# Designing an antibody against an Acinetobacter tautomerase domain protein

The target is a 4-oxalocrotonate tautomerase domain-containing protein from Acinetobacter: MLKVSICECRTRKEELEKALTNQIAELVNKFEIETGVNVRDIYLNFTDVSEIDRPDKYVFTSVTVRTLESD

The starting antibody Fv, with its heavy chain (HC) and light chain (LC) each numbered sequentially, is: VH: EVQLQESGAELVRPGTSVKMSCKAAGYFFTRFTMGWVKQRPGHGLEWIGDIYPGNGKINYNEKFKGKATLTADTSSSTAYMQLSSLTSEDSALYYCARPLGLDPGAFAYWGQGTLVTVSA VL: DIVMTQSPASLSASVGETVTITCRASENVKSDLTWYQQKQGKSPQLLVYNAYFLQEGVPSRFSGSGSGTQFSLKINSLQPEDFGSYYCQHHKSLPYTFGTGTKLEIK

Predicted structure:
Amino acid sequence: MLKVSICECRTRKEELEKALTNQIAELVNKFEIETGVNVRDIYLNFTDVSEIDRPDKYVFTSVTVRTLESD
Amino acid sequence: EVQLQESGAELVRPGTSVKMSCKAAGYFFTRFTMGWVKQRPGHGLEWIGDIYPGNGKINYNEKFKGKATLTADTSSSTAYMQLSSLTSEDSALYYCARPLGLDPGAFAYWGQGTLVTVSA
Amino acid sequence: DIVMTQSPASLSASVGETVTITCRASENVKSDLTWYQQKQGKSPQLLVYNAYFLQEGVPSRFSGSGSGTQFSLKINSLQPEDFGSYYCQHHKSLPYTFGTGTKLEIK
Repeated sequence: MLKVSICECRTRKEELEKALTNQIAELVNKFEIETGVNVRDIYLNFTDVSEIDRPDKYVFTSVTVRTLESD
Repeated sequence: EVQLQESGAELVRPGTSVKMSCKAAGYFFTRFTMGWVKQRPGHGLEWIGDIYPGNGKINYNEKFKGKATLTADTSSSTAYMQLSSLTSEDSALYYCARPLGLDPGAFAYWGQGTLVTVSA
Repeated sequence: DIVMTQSPASLSASVGETVTITCRASENVKSDLTWYQQKQGKSPQLLVYNAYFLQEGVPSRFSGSGSGTQFSLKINSLQPEDFGSYYCQHHKSLPYTFGTGTKLEIK
């Protein structure tokens, strides 16, 4: 299942974390500037789609945003 | 919408100083680094340095240390760059630029540029 | 300082062709490389950040690839609005430096 080395996988994970952080920061800033509402938390939801012959598989499904104005 | 509005063109004499401004709008000024870039025909683009208005931390390219001074005014959401002891080598177009997200260096937003002309 | 060298320095191509611009870093910059387009008289515009992420609003005919010291920007099915200058820039360590530039002209 690994298409790259373990060392490359760790490096690719760090790149993904940086990209997500930067995009989330841009989106949150835009939302807060436009609405005046402060974002408290962002939750990333994954669904377990593991099967007997293919364990430990998860799929990203949704995002939940929590604001101080109560959603 | 993120906007960076730079001050107007400057015609100045050698040996003097000039201070240019970059007014930021459309985002929280203290949350993002502001960079400065020099562009001369035939010399490409050069990173001068950056400032983080949230805590005032500044990084300079060693080439521009002593030449450029970066400041920021959080009450007016304005970044400034002063160039001192001007020579003809300082004649250039100067951009302010804000990076994408929190990682300084990938410049997503640019001012229109301030043209500085140093002439005897 | 990390030196960024672009190739070619200038390039002429016809509408509909695919072109590739390369950027070489003198040291390993991992994936901390960004591509800009600059049209005459305008500010640079971010096209691709961190080697392969396409900036919002940039057409999908642009793509970036590479890591370490060798990077490429590919433009599929070249359009008239794609002419201009292209610059790479690393942001791995201070000081950040820009490539020498590539001028793309349409035949």

No affinity measurements underlie the outcomes here; they and the structures are all predictions.

## CDR-H3 and its neighbours

Do HC R98E and HC L100R improve predicted binding, or are they a liability? They are a serious liability. In the parent, the best design so far, these CDR-H3 residues both meet target E26: R98 forms a salt bridge and L100 packs against it. The variant cannot be placed reliably on the target. Glutamate at 98 would turn attraction into repulsion, and the new arginine at 100 apparently cannot compensate.

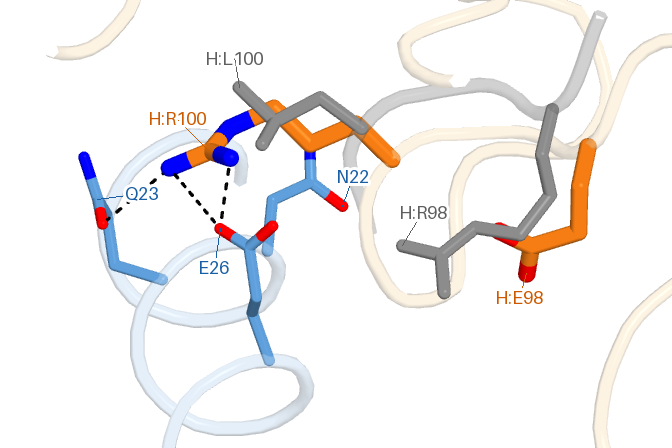
HC R98E and L100R are shown near target N22, Q23 and E26, with old side chains in gray, new ones in orange and target residues in blue. Here and below, any dashes link polar atoms that lie close in one sampled model; the text counts only contacts that most of the models share.

After HC L100G and LC F53V, is the binder expected to attach better than before? No, it attaches far less well, and its position becomes uncertain. In the parent, HC L100 rests on target E26 and LC F53, in CDR-L2, rests on target A19. Both substitutions remove nonpolar bulk, probably leaving too little surface against the target.

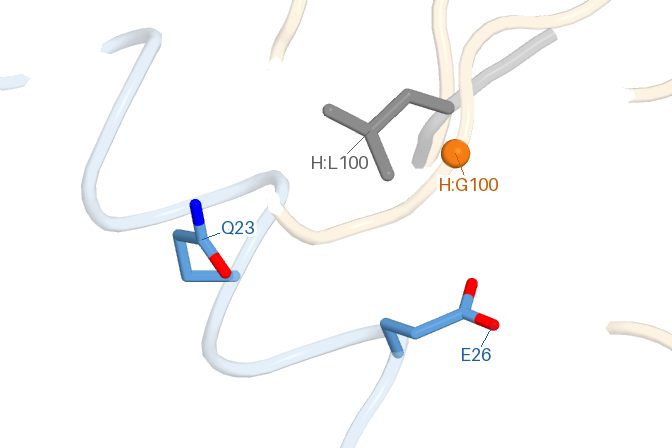
HC L100G is shown with target Q23 and E26.

What do HC F32Y, HC G101Y and LC Y52R do to the modelled interaction? They tighten it, and this variant becomes the parent. HC G101 offers only a backbone hydrogen bond to target E26, whereas Y101 packs on target T21 and A25 and bonds through its backbone to N22. Its loop neighbours change partners too: HC L100 moves from target E26 to N22, and HC L102 from target A25 to K18 and T21.

LC R52 replaces a hydrogen bond to target E15 with a salt bridge, and lies against target R12 despite their like charges. In CDR-H1, HC Y32 only grazes target A25, E26 and N29, where F32 packs on N29. The added ring and salt bridge are plausible sources of the gain, but neither is tested alone.

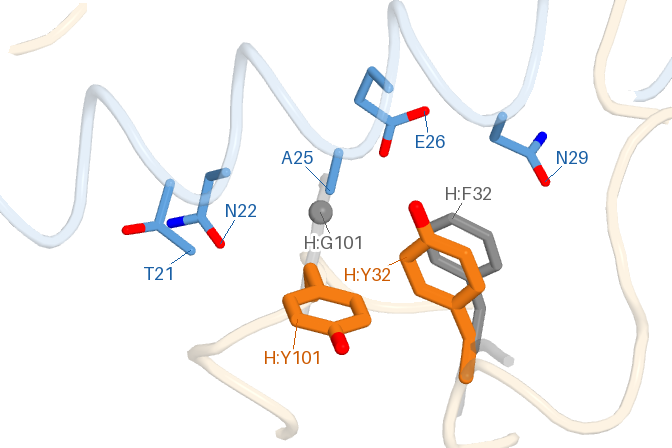
HC G101Y and F32Y are shown with target T21, N22, A25, E26 and N29.

If you tried HC G26A, HC Y32K and LC D32R, what would you anticipate for binding? A steep predicted decline, with no dependable model of the complex. In the parent, the HC G26 backbone hydrogen bonds to target N29, HC Y32 sits lightly nearby, and LC D32 in CDR-L1 forms a salt bridge with target K18. Arginine would repel that lysine, and alanine may restrict a backbone shape that glycine allows.

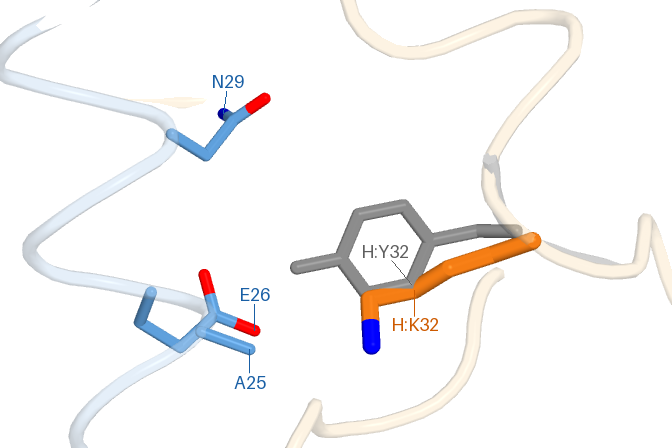
HC Y32K is shown near target A25, E26 and N29, with the variant laid onto the parent's pose.

Briefly, how do HC R98T and HC D103F affect predicted binding? They impair it badly, leaving the binding arrangement unresolved. The parent's R98 pairs with target E26, while its D103 pairs with target K18 and hydrogen bonds to N22. Threonine is short and uncharged, and the phenylalanine side chain cannot hydrogen bond, so CDR-H3 probably loses polar anchors on both sides.

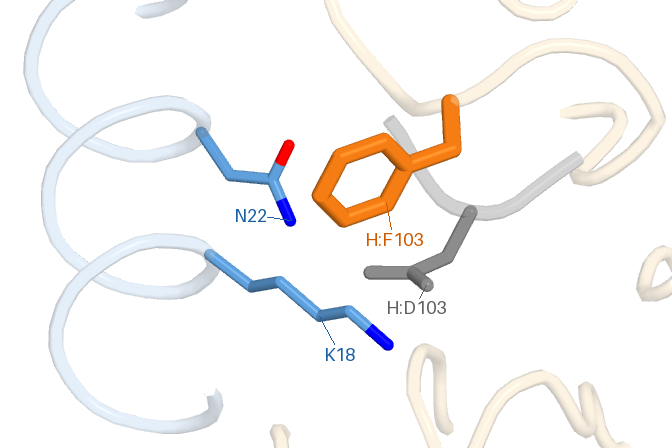
HC D103F is shown with target K18 and N22.

Which direction does predicted binding move with HC F28N, Y101L and L102Y? Downward, and no trustworthy pose emerges. In the parent, F28 in CDR-H1 covers target E32 and I33, Y101 covers T21 and A25, and L102 covers K18 and T21. Asparagine gives up nonpolar surface, while exchanging the ring and branched side chain in CDR-H3 may spoil the fit around target N22, which both backbones bond to.

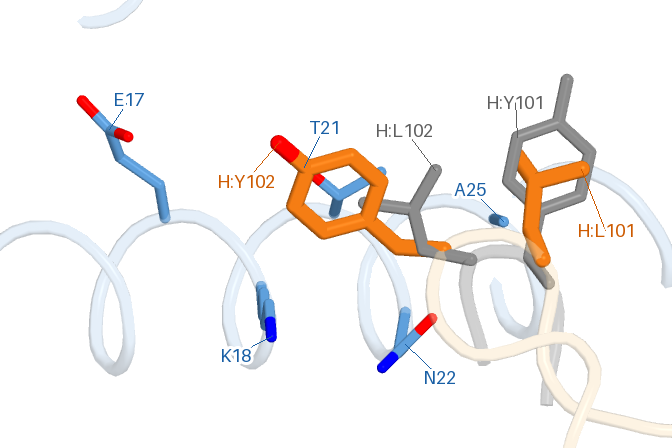
HC L102Y and Y101L are shown with target E17, K18, T21, N22 and A25.

## CDR-L2, CDR-H1 and the contacts around target K18

Are LC N50L and LC F53Y an improvement in predicted binding, or a liability? They improve it, and both pass into the parent. LC N50 hardly reaches target K18 and N22, but L50 packs against K18 and A19. LC Y53 keeps the phenylalanine's contacts with target E15 and A19. Leucine plausibly suits the alanine methyl group and the lysine's hydrocarbon stem, and the design gains even though HC D103 loses its salt bridge to K18.

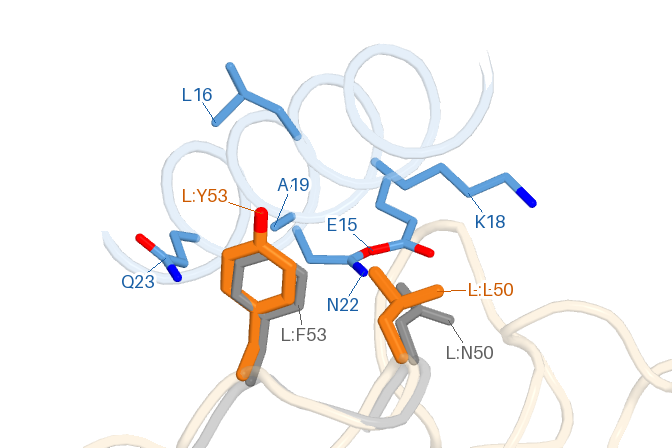
LC F53Y and N50L are shown with target E15, L16, K18, A19, N22 and Q23.

With HC F28Y, R31Y and L102V, is the binder predicted to hold the target better? Yes, it holds better, and all three are carried forward. Y28 keeps the ring against target E32 and I33, adds packing on N29, and hydrogen bonds to E32. Y31 gives up the arginine's salt bridge to E32 and merely brushes N29. V102 preserves the leucine's contacts with target K18, T21 and N22, although HC Y101 slips off T21. The richer contacts at 28 may outweigh these losses.

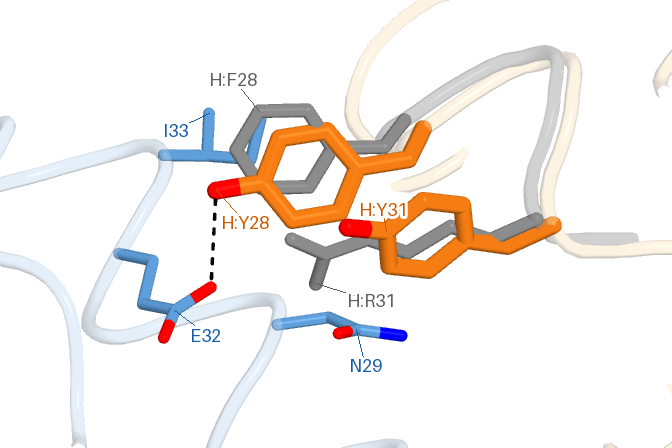
HC F28Y and R31Y are shown with target N29, E32 and I33.

What do HC Y31D and HC D103T do to the predicted interaction? Nothing notable; it holds, and the parent stays. Y31 has only a glancing contact with target N29, and D31 has no lasting contact. T103 keeps the aspartate's hydrogen bond to target N22, which suggests that a small polar side chain is enough here. The salt bridge between LC D32 and target K18 disappears without an evident net cost.

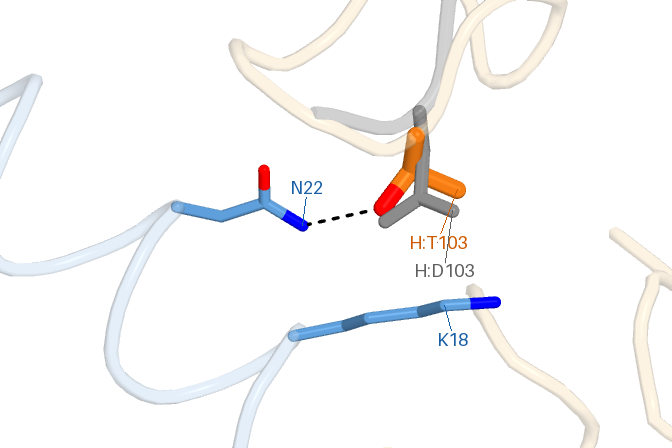
HC D103T is shown with target K18 and N22.

## The two ends of the helical face

What would you anticipate from HC Y28K, HC Y101T, HC D103V and LC S31N? A large decline in predicted binding, with no settled placement. The parent's rings at HC 28 and 101 cover target N29, E32, I33 and A25. HC D103 hydrogen bonds to target N22, and LC S31 in CDR-L1 to target E15. Losing both rings and a polar side chain at 103 could each hurt, so the blame cannot be divided.

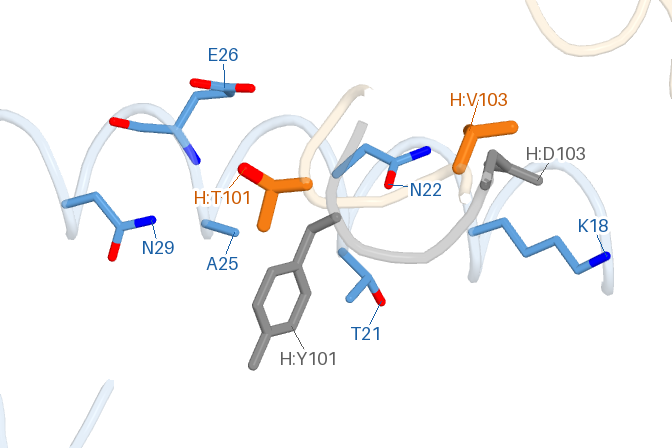
HC Y101T and D103V are shown near target K18, T21, N22, A25, E26 and N29, with the variant laid onto the parent's pose.

In short, what is the predicted effect of HC Y31L, LC S31G and LC L50R? They severely impair binding, and the model cannot position the antibody with confidence. HC Y31 makes little contact in the parent, so the LC substitutions are likelier causes. Glycine removes the serine hydroxyl available to target E15, and arginine puts a positive charge where leucine packs against target K18 and A19.

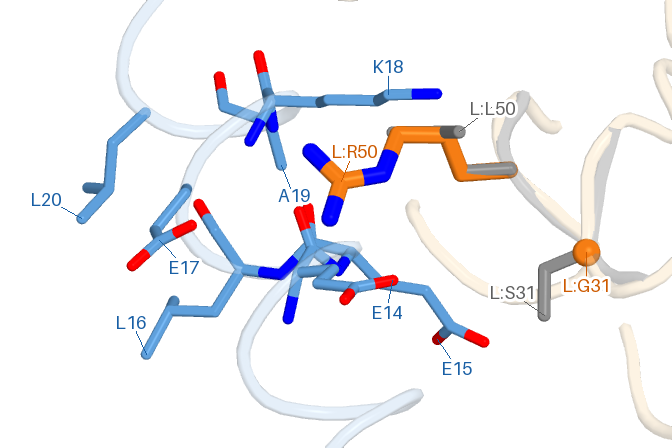
LC L50R and S31G are shown near target residues E14 through L20, with the variant laid onto the parent's pose.

Which way does computed binding go with HC D103N and LC Y53D? Sharply downward, without a reliable complex to inspect. Asparagine could in principle keep the hydrogen bond from HC D103 to target N22. Aspartate at LC 53 looks more disruptive, since it removes the ring lying on target E15 and A19 and brings a negative charge toward that glutamate.

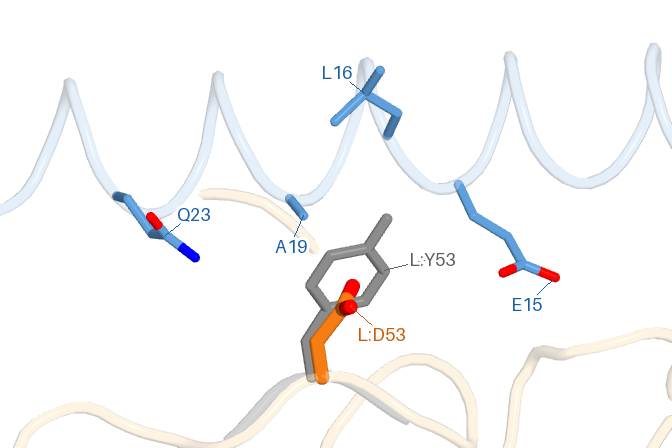
LC Y53D is shown near target E15, L16, A19 and Q23, with the variant laid onto the parent's pose.

Do HC Y28N and LC Y53L help predicted binding, or are they a liability? They are a major liability, and the pose is left in doubt. The parent's tyrosines cover opposite ends of the site, HC Y28 at target N29, E32 and I33, and LC Y53 at target E15 and A19. Neither replacement has a broad, flat face, which suggests that ring shape matters at one or both positions.

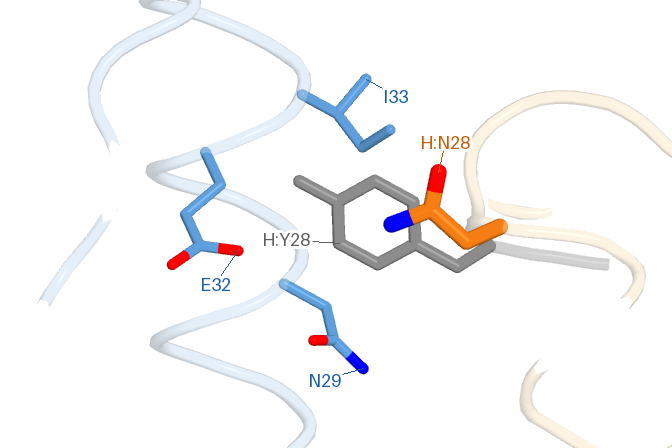
HC Y28N is shown near target N29, E32 and I33, with the variant laid onto the parent's pose.

After HC Y32R, LC Y49F and LC Y53A, does the modelled binder attach better? No, it attaches much less well. HC R32 trades the tyrosine's hydrogen bond to target N29 for a salt bridge with E26. In the framework, LC F49 stays on target A19 and adds packing on N22, but loses the hydrogen bond to Q23. LC A53 leaves target E15 and scarcely reaches A19. Smaller contact shifts elsewhere go both ways, and the new salt bridge apparently cannot repay the lost ring and hydrogen bonds.

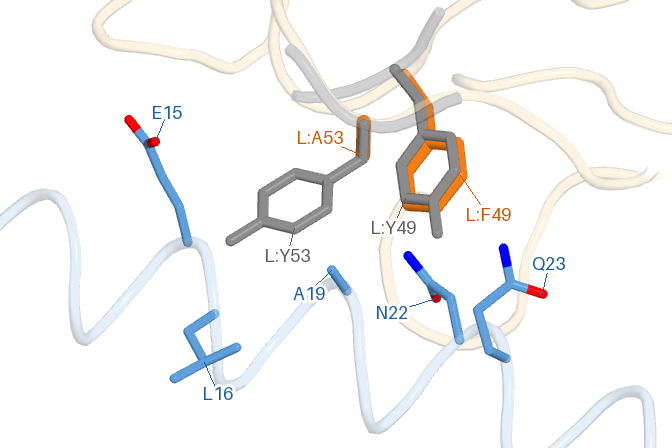
LC Y49F and Y53A are shown with target E15, L16, A19, N22 and Q23.

## CDR-H3 and the LC loops

What are HC Y28H, HC R98V, LC S31P and LC L50Y predicted to do to the interaction? They loosen it greatly, and no convincing arrangement is found. Valine cannot make the salt bridge from HC R98 to target E26, and proline lacks the serine hydroxyl for target E15. Histidine offers a smaller ring to target N29, E32 and I33, while tyrosine may crowd the leucine's place at target K18 and A19. Any of these could contribute.

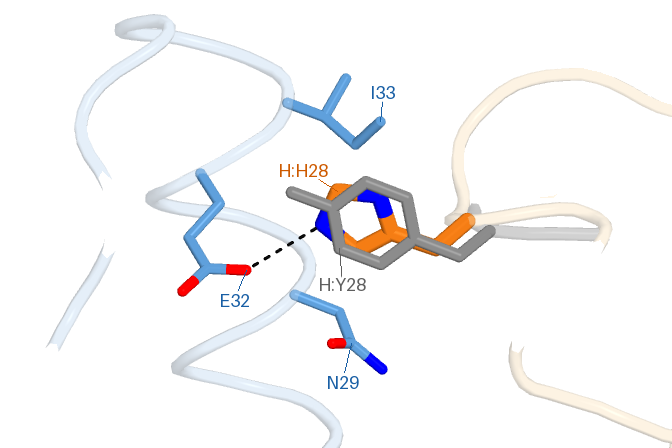
HC Y28H is shown with target N29, E32 and I33.

If you tried HC P99G, HC D103T, LC H91D and LC K92Y, what would you expect? An improvement in predicted binding, and the variant becomes the parent. HC T103 keeps the hydrogen bond to target N22 and adds packing on K18, while LC D32 loses its salt bridge to that lysine. HC 99 and the CDR-L3 positions 91 and 92 make no persistent target contact before or after. Since D103T brings no net gain when paired with HC Y31D, the others may help by reshaping the loops, but the contacts do not explain the result.

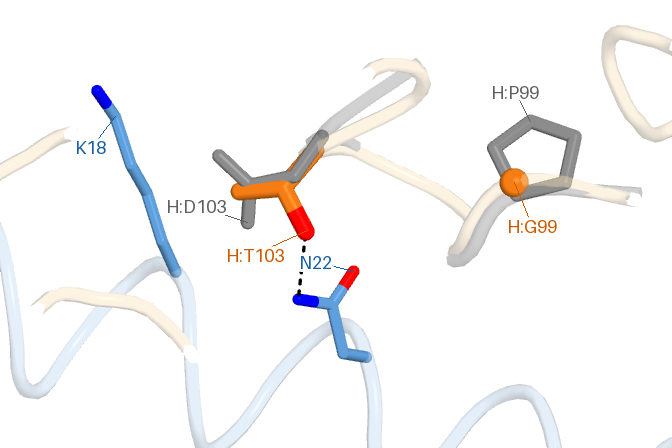
HC D103T and P99G are shown with target K18 and N22.

## What this target wants from a binder

This last variant is the best overall, with far better predicted binding than the start and a moderately confident modelled interface. It carries HC F28Y, R31Y, F32Y, P99G, G101Y, L102V and D103T, together with LC N50L, Y52R, F53Y, H91D and K92Y.

Its sequence is: VH: EVQLQESGAELVRPGTSVKMSCKAAGYYFTYYTMGWVKQRPGHGLEWIGDIYPGNGKINYNEKFKGKATLTADTSSSTAYMQLSSLTSEDSALYYCARGLYVTPGAFAYWGQGTLVTVSA VL: DIVMTQSPASLSASVGETVTITCRASENVKSDLTWYQQKQGKSPQLLVYLARYLQEGVPSRFSGSGSGTQFSLKINSLQPEDFGSYYCQHDYSLPYTFGTGTKLEIK

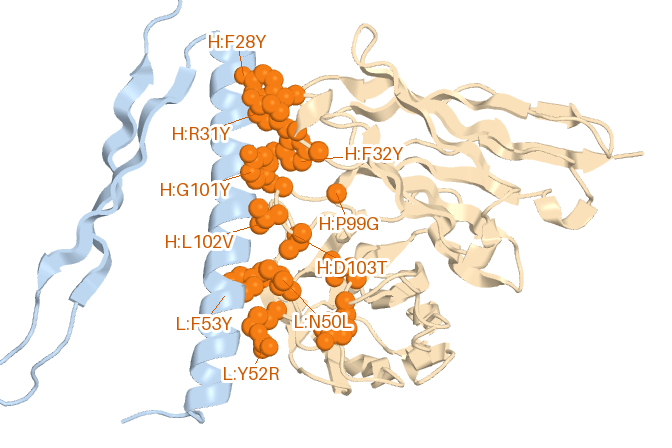
The whole final complex is shown with the target in pale blue, the binder in pale orange and side chains that differ from the start as orange spheres.

The predictions favor broad aromatic rings at both ends of the helical face: HC Y28 against target N29, E32 and I33, and LC Y53 against target E15 and A19. In the middle, they favor HC R98 paired with target E26, a ring at HC 101 over target A25, and a small polar residue at HC 103 that joins the CDR-H3 backbone in bonding to target N22. Aliphatic side chains suit HC 100, HC 102 and LC 50, which cover target K18, A19, T21 and N22 between them. HC Y32, LC Y49 and LC S31 supply hydrogen bonds to target N29, Q23 and E15 respectively, and LC R52 adds a salt bridge to E15.

Because substitutions always come in groups, these preferences are inferences. The predictions argue against replacing HC R98, losing the large rings at HC 28 and LC 53, or bringing positive charge toward target K18. Salt bridges to target K18 and E32 appear dispensable when close packing and hydrogen bonds take their place.